# Mutating a minibinder against a DUF6916 domain-containing protein

The target, a DUF6916 domain-containing protein: MLNNMDSIQAEQNMHIFQLQAFSEHTDTGFDIFYGDQSVGALQLLSANPAPGSTDSRHFSLIFSGQPTPHLPQCTYHFVHAMLGRFDLFIVPIGPDRQTGQMLYEAIINQ

The starting binder: MFPYSVEEVEEFIKKKLPDYEIEDLEEFDGVIFVKAKKKDSDVYVRGNVYLDGDKLVLLRNEDLKVKYAVLA

Predicted structure:
Amino acid sequence: MLNNMDSIQAEQNMHIFQLQAFSEHTDTGFDIFYGDQSVGALQLLSANPAPGSTDSRHFSLIFSGQPTPHLPQCTYHFVHAMLGRFDLFIVPIGPDRQTGQMLYEAIINQ
Amino acid sequence: MFPYSVEEVEEFIKKKLPDYEIEDLEEFDGVIFVKAKKKDSDVYVRGNVYLDGDKLVLLRNEDLKVKYAVLA
């Protein structure tokens, strides 16, 4: 209620948690933070529907980052030039066998 | 680099995840990355196996307060 910009940002954040929003930004970088501390960057490799779902708000994201050290599974703060700021729980799922980069999965449901 | 054979690690995982079949194991960066699928379904779980001292420990997504997407 204090100003219109806060309402607009909230609506944009709700909109970006759809498959299409992320799929438009594959191969782009996300700055990653734990609390206030930068823990590096991850690149979005893919965005796909969750298994057995046609709902665009239920999808899987795959990110890549440096091979070592890997980020332990946790909720991190993500910052992206176009998608803005959001928190996302990610799980390291092992190295990409072709590139050697560490892969991470996030599953968004809603 | 683990003092356990692949078979010993698989048996440990099977005891911890009896309703799942191991689909993938890969050791990297001091961790064994696990993907397992629930028998006769499309449900899967991921986990990390690591050493705590000389003992194997499994950390799986379901053992944490998992949020698939988090907005403040």
């Amino acid at each position: 209620m204090l100003n219109n910009m806060d309402s607009i940002q909230a609506e944009q954040n709700m909109h970006i948690f759809q498959l299409q929003a992320f799929s438009e930004h594959t191969d782009t970088g996300f700055d990653i933070f734990y609390g206030d501390q930068s823990v590096g960057a991850l690149q979005l490799l893919s965005a796909n529907p969750a298994p057995g779902s046609t709902d665009s708000r239920h999808f899987s994201l795959i990110f890549s980052g440096q091979p070592t050290p890997h980020l332990p599974q946790c909720t991190y703060h993500f910052v992206h030039a176009m998608l803005g700021r959001f928190d996302l729980f990610i799980v390291p799922i092992g190295p990409d066998r072709q590139t050697g980069q560490m892969l991470y999965e996030a599953i968004i449901n809603q | 680099m683990f003092p356990y054979s692949v078979e010993e690690v698989e048996e440990f995982i099977k005891k911890k995840l009896p309703d799942y079949e191991i689909e993938d194991l890969e050791e990297f960066d001091g961790v064994i990355f696990v993907k397992a699928k629930k028998k006769d379904s499309d449900v899967y779980v991921r986990g990390n196996v690591y050493l705590d001292g000389d003992k194997l420990v499994l950390l799986r997504n379901e053992d944490l307060k998992v949020k698939y997407a988090v907005l403040a």

All structures and binding outcomes here are computed predictions, with no measurements behind them.

## The binder's first strand and outlying positions

Q: Trial 1 makes p.Val43Tyr in a binder loop, where the valine has no steady contact with the target. Keep, cut, or indifferent?

A: Indifferent; predicted binding is flat. The larger tyrosine finds no lasting partner either, which probably explains the result. The starting design remains the current lead.

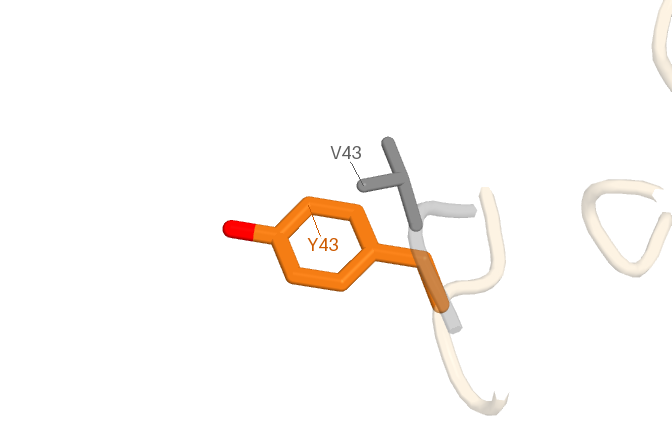
The p.Val43Tyr site, with the old side chain gray and the new one orange; target residues, blue in close-ups, are too distant to appear here. Dashes in these pictures mark polar contacts in a single prediction; only those that persist from model to model count as bonds in the text.

Q: Trial 2 shortens the binder's Ile22, a first-strand residue that does not engage the target. Does p.Ile22Val hurt binding?

A: No, predicted binding is essentially unchanged. Valine also stays out of the interface, so the lost carbon seems to matter little. The mutation is not carried forward.

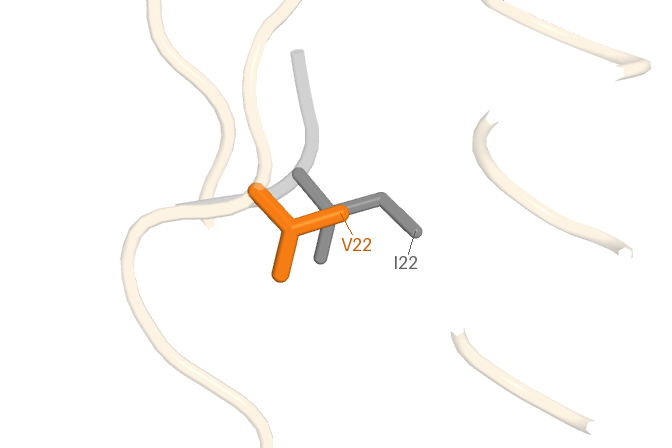
The p.Ile22Val site, with no target residue near enough to draw.

Q: In trial 3, p.Phe28Leu replaces a first-strand ring that rests against the target's Pro67, Thr68, Pro95 and Met102. Should I expect it to leave binding intact, or change it?

A: Expect a change for the worse, so Phe28 stays. The variant cannot be placed reliably on the target, leaving its contacts unknown. A flat aromatic ring suits proline and methionine surfaces, and the smaller leucine probably covers them less well.

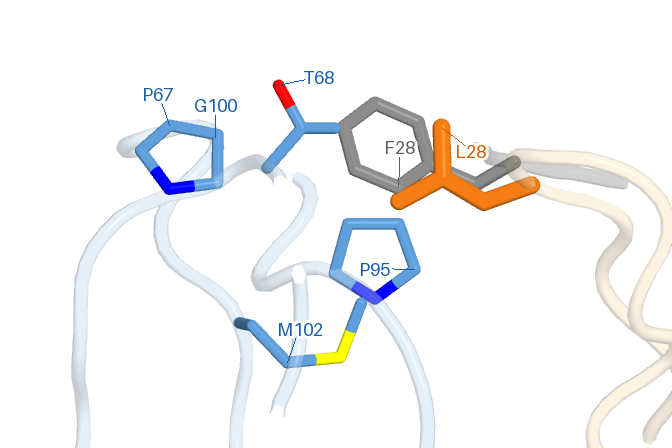
The p.Phe28Leu mutation beside the target's Pro67, Thr68, Pro95 and Met102.

Q: Trial 4 adds a hydroxyl to the binder's Ala69, which sits on the fifth strand without a steady target partner. Verdict on p.Ala69Ser?

A: Neutral in the prediction, and not kept. Serine only grazes the target's Arg85, Phe86 and Asp87. Elsewhere, binder Leu64 meets target Ile107, while binder Asp29 loses a hydrogen bond to the backbone of target His70. These small changes may offset one another.

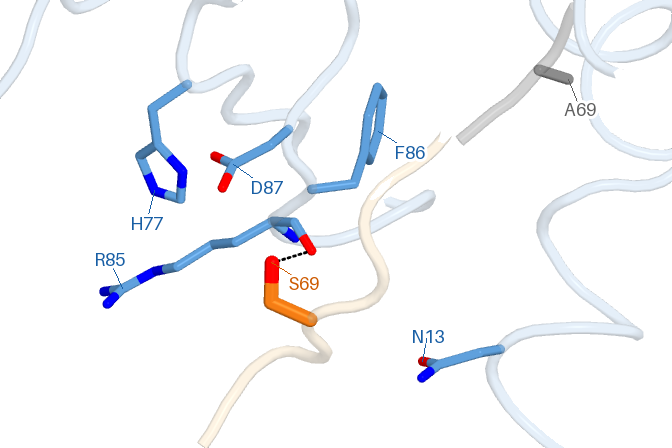
The p.Ala69Ser mutation near the target's Arg85, Phe86 and Asp87, with the old binder laid onto the new pose.

Q: Trial 5 again removes the binder ring lying against target Pro67, Thr68, Pro95 and Met102, and also replaces Lys67, a fifth-strand binder residue with no steady contact. Is it true that p.Phe28Leu + p.Lys67Pro would impair recognition?

A: True; predicted recognition is impaired, and both mutations are dropped. No dependable binding arrangement emerges. Proline can disrupt a strand because it lacks a backbone NH, but p.Phe28Leu is harmful alone, so the proline's share is unclear.

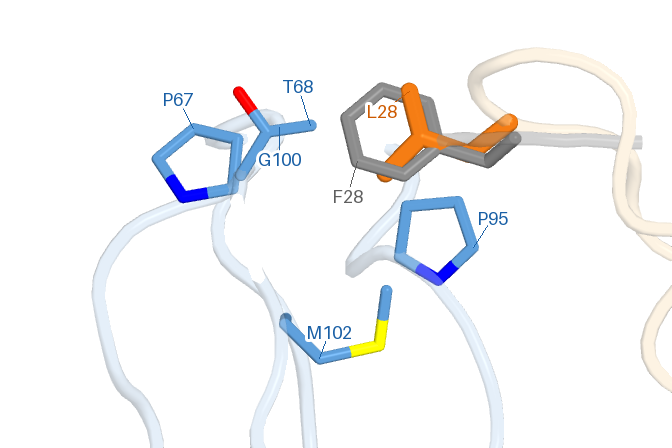
The p.Phe28Leu mutation of this pair, with the target's Pro67, Thr68, Pro95 and Met102.

## Around the target's Val91, Arg97 and His58

Q: Trial 6 combines p.Val43Tyr + p.Asn61Val. The binder's loop residue Val43 has no stable partner, while its fourth-strand Asn61 leans on target Val91. Keep, cut, or indifferent?

A: Keep; predicted binding improves, and the pair enters the current lead. Binder Val61 still meets target Val91, and binder Tyr43 remains unengaged. Binder Asp29 loses its hydrogen bond to the target's His70 backbone.

Since p.Val43Tyr alone is neutral, p.Asn61Val probably supplies the gain. Valine favors strands and offers a nonpolar neighbor a better match than a polar amide does.

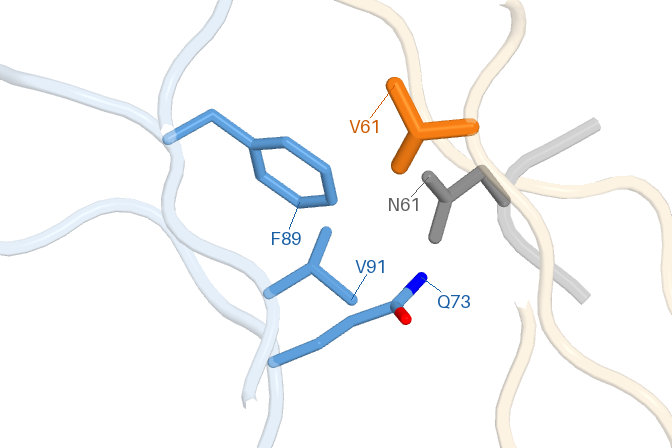
The p.Asn61Val mutation beside the target's Gln73, Phe89 and Val91.

Q: Trial 7 changes the binder's first-strand Asp24, which forms a salt bridge with target Arg97. Does p.Asp24Leu hurt binding?

A: No, modelled binding is about the same, and the current lead keeps Asp24. Leucine loses the bridge and makes no lasting contact in its place. The charge pair may contribute little, as is common when water competes for both partners.

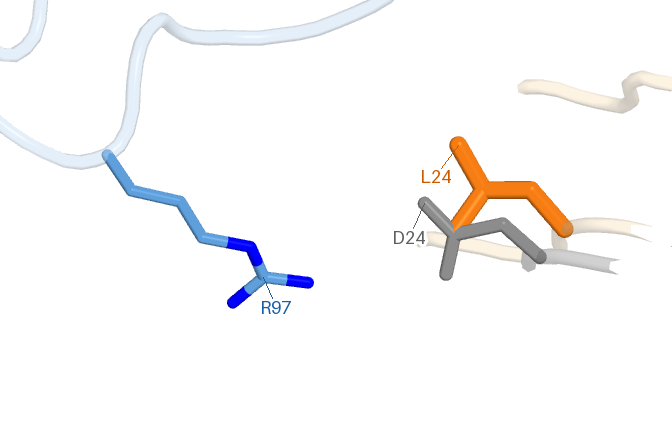
The p.Asp24Leu mutation with the target's Arg97.

Q: Trial 8 strips the side chain from binder Leu64, a loop residue with no steady target contact in the current lead. Should I expect p.Leu64Gly to leave binding intact, or change it?

A: Expect a large change for the better; this becomes the current lead. The backbone of binder Gly64 hydrogen-bonds to target His58, and the binder shifts. Its Asp29 regains the bond to the target's His70 backbone, its Tyr43 reaches target Pro51, and its Asn48 hydrogen-bonds to target Gln73. Binder Tyr44 lets go of target Glu105.

Glycine allows backbone angles that are costly for leucine, which may let the loop and the surrounding sheet settle more favorably.

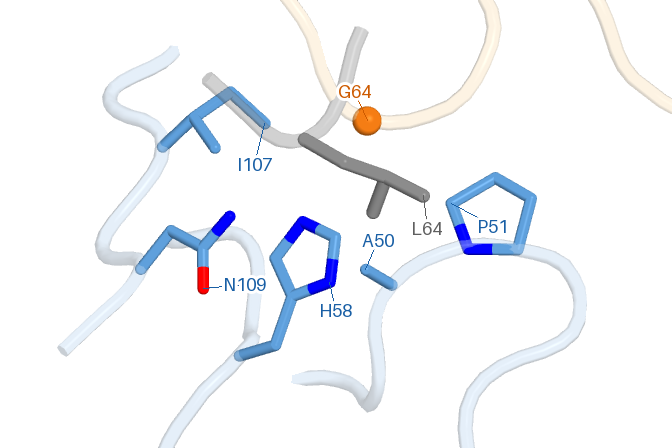
The p.Leu64Gly mutation among the target's Ala50, Pro51, His58, Ile107 and Asn109.

## Around the target's Gln73 and Pro95

Q: Trial 9 trims binder Leu59, which lies on the fourth strand against target Gln73, Phe89 and Val91. Verdict on p.Leu59Val?

A: Beneficial in the prediction, and added to the current lead. Valine holds on to target Gln73 and Val91 but gives up Phe89, while the backbone of binder Asp29 gains a hydrogen bond to target His70. A compact, strand-favoring side chain may help the sheet sit better.

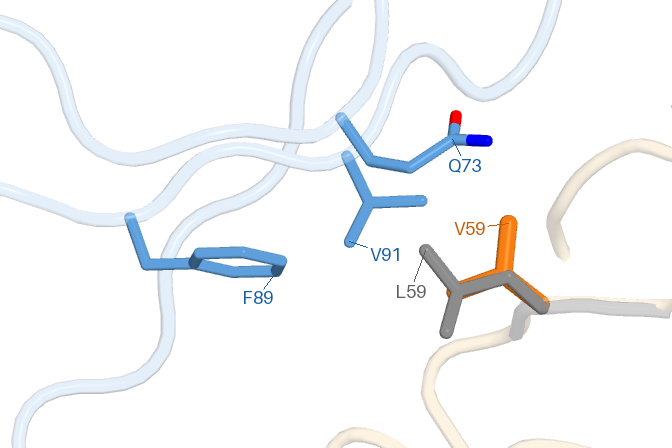
The p.Leu59Val mutation facing the target's Gln73, Phe89 and Val91.

Q: Trial 10 replaces binder Asn48, a third-strand residue hydrogen-bonded to target Gln73 and the backbone of target Pro92. Statement: p.Asn48Tyr would impair recognition. True?

A: True; predicted recognition is severely impaired, so Asn48 stays. The variant has no trustworthy placement on the target. The short amide probably fits both polar partners at a spacing that bulky tyrosine cannot reproduce.

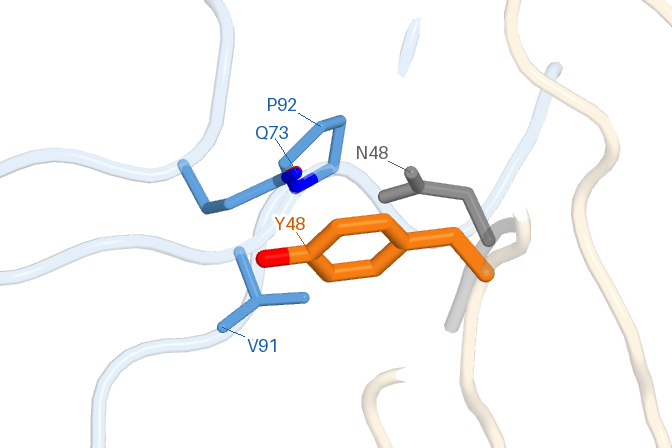
The p.Asn48Tyr variant laid onto the earlier design's pose, with the target's Gln73, Val91 and Pro92.

Q: Trial 11 makes p.Glu26Leu + p.Gly64Ala. The binder's first-strand Glu26 just brushes target Pro95, and its Gly64 backbone bonds to target His58. Keep, cut, or indifferent?

A: Cut; predicted binding worsens sharply. Binder Leu26 settles against target Gly94 and Pro95, but binder Ala64 loses the His58 bond and only skims target Ile107. The binder shifts, its Tyr44 bonds to target Glu105 again, and its Asp29 loses its hydrogen bonds with target His70.

Alanine may disturb the loop, or leucine may draw the sheet out of position. This trial cannot separate the two.

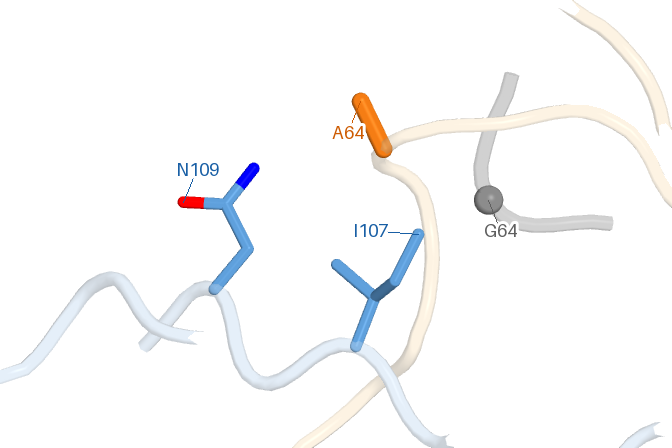
The p.Gly64Ala mutation near the target's Ile107 and Asn109, with the old binder laid onto the new pose.

Q: Trial 12 alters binder Glu26, in light contact with target Pro95, and binder Asn48, bonded to target Gln73 and Pro92. Does p.Glu26Ser + p.Asn48Arg hurt binding?

A: Yes, it badly hurts predicted binding, and the pair is discarded. The modelled complex is too uncertain to yield contacts. Losing the small amide at position 48 is a plausible cause, given the tyrosine result, though the serine may contribute.

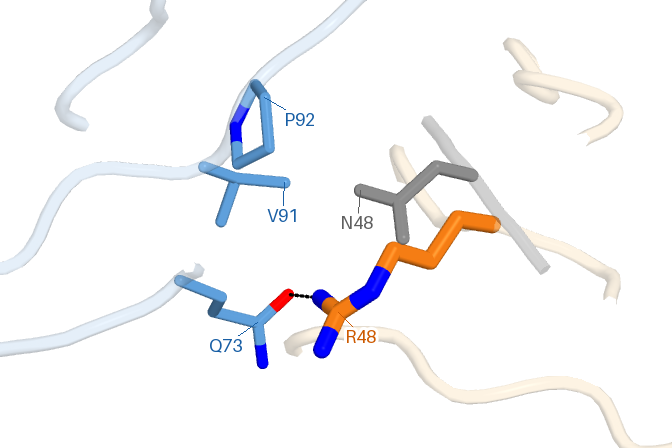
The p.Asn48Arg mutation beside the target's Gln73, Val91 and Pro92.

## Around the target's Ile93 and Ile107

Q: Trial 13 removes the charge of binder Arg46, which extends from the third strand to lie against target Ile93. Should I expect p.Arg46Gln to leave binding intact, or change it?

A: Expect a large change for the worse; Arg46 is retained. The binder adopts a different pose, with glutamine touching target Val91 and Ile107 and hydrogen-bonding to target Glu105. Arginine's reach or positive charge may hold the earlier arrangement in place, and the new contacts apparently do not compensate.

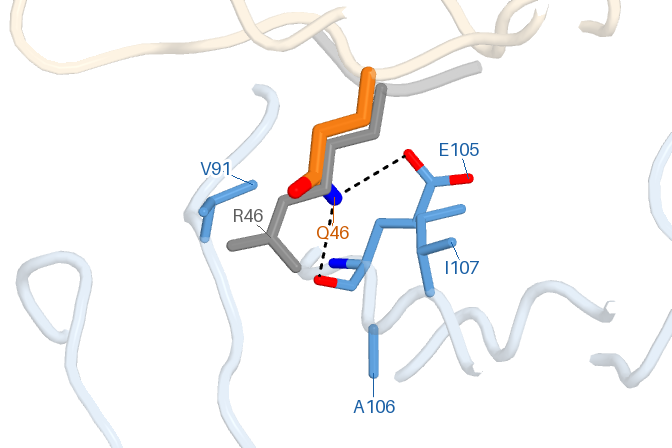
The p.Arg46Gln mutation with the target's Val91, Glu105 and Ile107, the old binder laid onto the new pose.

Q: Trial 14 puts an amide side chain at binder loop position 64, where the glycine backbone bonds to target His58. Verdict on p.Gly64Asn?

A: Neutral for predicted binding, and Gly64 stays. Asparagine trades the His58 bond for contact with target Ala50 and Ile107, so that bond appears replaceable. Like glycine, asparagine tolerates unusual turn geometry, which fits the idea that loop shape matters here.

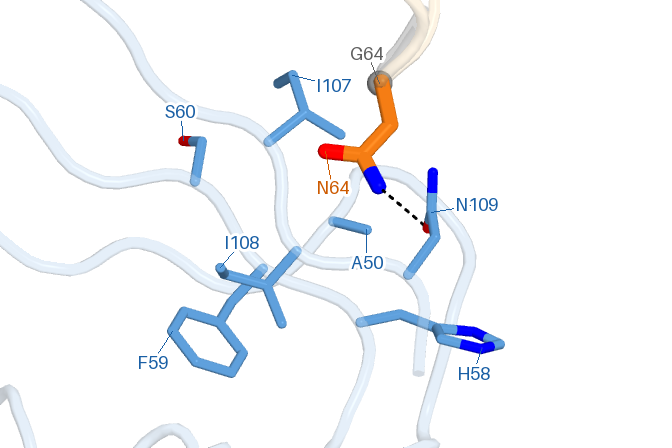
The p.Gly64Asn mutation among the target's Ala50, His58, Ile107 and Asn109.

Q: Trial 15 changes two third-strand binder residues: Arg46, against target Ile93, and Tyr50, against target Gln73. Statement: p.Arg46Lys + p.Tyr50Phe would impair recognition. True?

A: Not true; predicted recognition stays steady, and the current lead is unchanged. Each replacement keeps its predecessor's partner. Lysine is long and positive, which may be why it serves where glutamine does not. Phenylalanine preserves the ring, suggesting that the hydroxyl is dispensable.

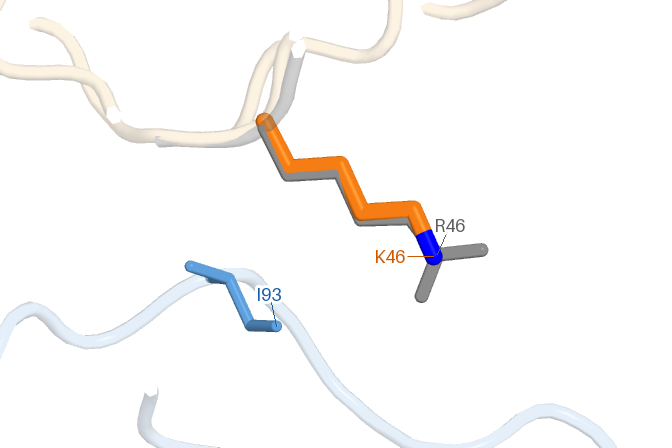
The p.Arg46Lys mutation next to the target's Ile93.

## The surface around the target's Met102

Q: Trial 16 makes p.Phe28Met + p.Gly64Tyr. Binder Phe28 covers target Pro67, Thr68, Pro95 and Met102, while binder Gly64 bonds to target His58. Keep, cut, or indifferent?

A: Cut; predicted binding is far worse, and the binder finds no convincing position. Flexible methionine may be a poor substitute for the flat ring, and tyrosine may crowd or reshape the loop. Neither is tested alone, so either or both could be responsible.

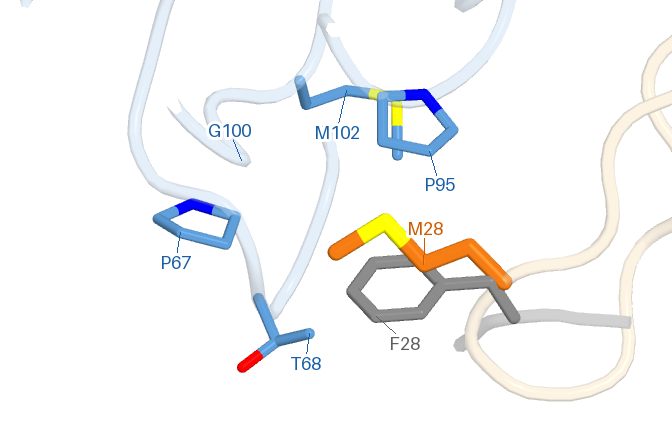
The p.Phe28Met mutation against the target's Pro67, Thr68, Pro95 and Met102.

Q: Trial 17 changes the binder's second strand, where Val31 touches target His70 and Phe33 spans target Pro92, Ile93, Gly94, Pro95 and Met102. Does p.Val31Ile + p.Phe33Leu hurt binding?

A: Yes, predicted binding suffers greatly, and neither mutation is kept. The binder sits differently, with its Ile31 on target His70, Pro92 and Met102 and its Leu33 on target Gln73, Val91 and Pro92. Glycine leaves backbone exposed for a ring to lie on, so losing the cover over target Gly94 may be costly. The added bulk of isoleucine could also displace the strand.

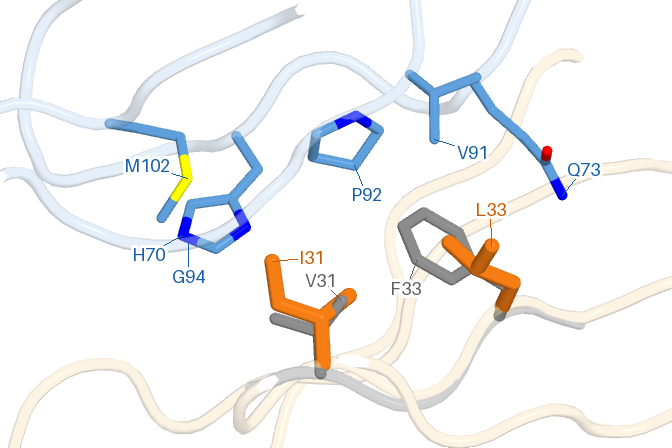
The p.Val31Ile + p.Phe33Leu pair with the target's His70, Gln73, Val91, Pro92, Gly94 and Met102, the old binder laid onto the new pose.

## The whole interface

The best design carries p.Val43Tyr + p.Leu59Val + p.Asn61Val + p.Leu64Gly. Its predicted binding is far better than that of the starting design, and its interface is modelled with confidence.

Its sequence: MFPYSVEEVEEFIKKKLPDYEIEDLEEFDGVIFVKAKKKDSDYYVRGNVYLDGDKLVLVRVEDGKVKYAVLA

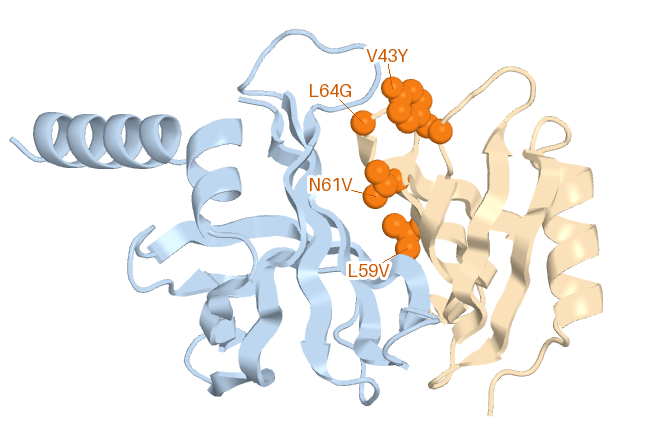
The final complex, with the target pale blue, the binder pale orange and the side chains that differ from the start as orange spheres.

Q: What does this target want from a binder?

A: The predictions favor aromatic rings at binder positions 28 and 33, covering the proline-rich surface around target Pro95 and Met102. The evidence is firmer for Phe28, which is tested alone. They also favor compact valines at binder positions 59 and 61, against target Val91.

Among polar residues, the predictions favor a small amide at binder position 48, bonding to target Gln73 and the Pro92 backbone, and a long, positive side chain at binder position 46, along target Ile93. Binder Asp29 supplies hydrogen bonds to target His70, though no trial tests it directly. Binder loop position 64 does best with glycine or asparagine.

The models argue against leucine at binder positions 28 or 64, bulk at 48 and glutamine at 46. They give little reason to prize the salt bridge to target Arg97, or to pursue new local contacts that unseat the rest of the binder.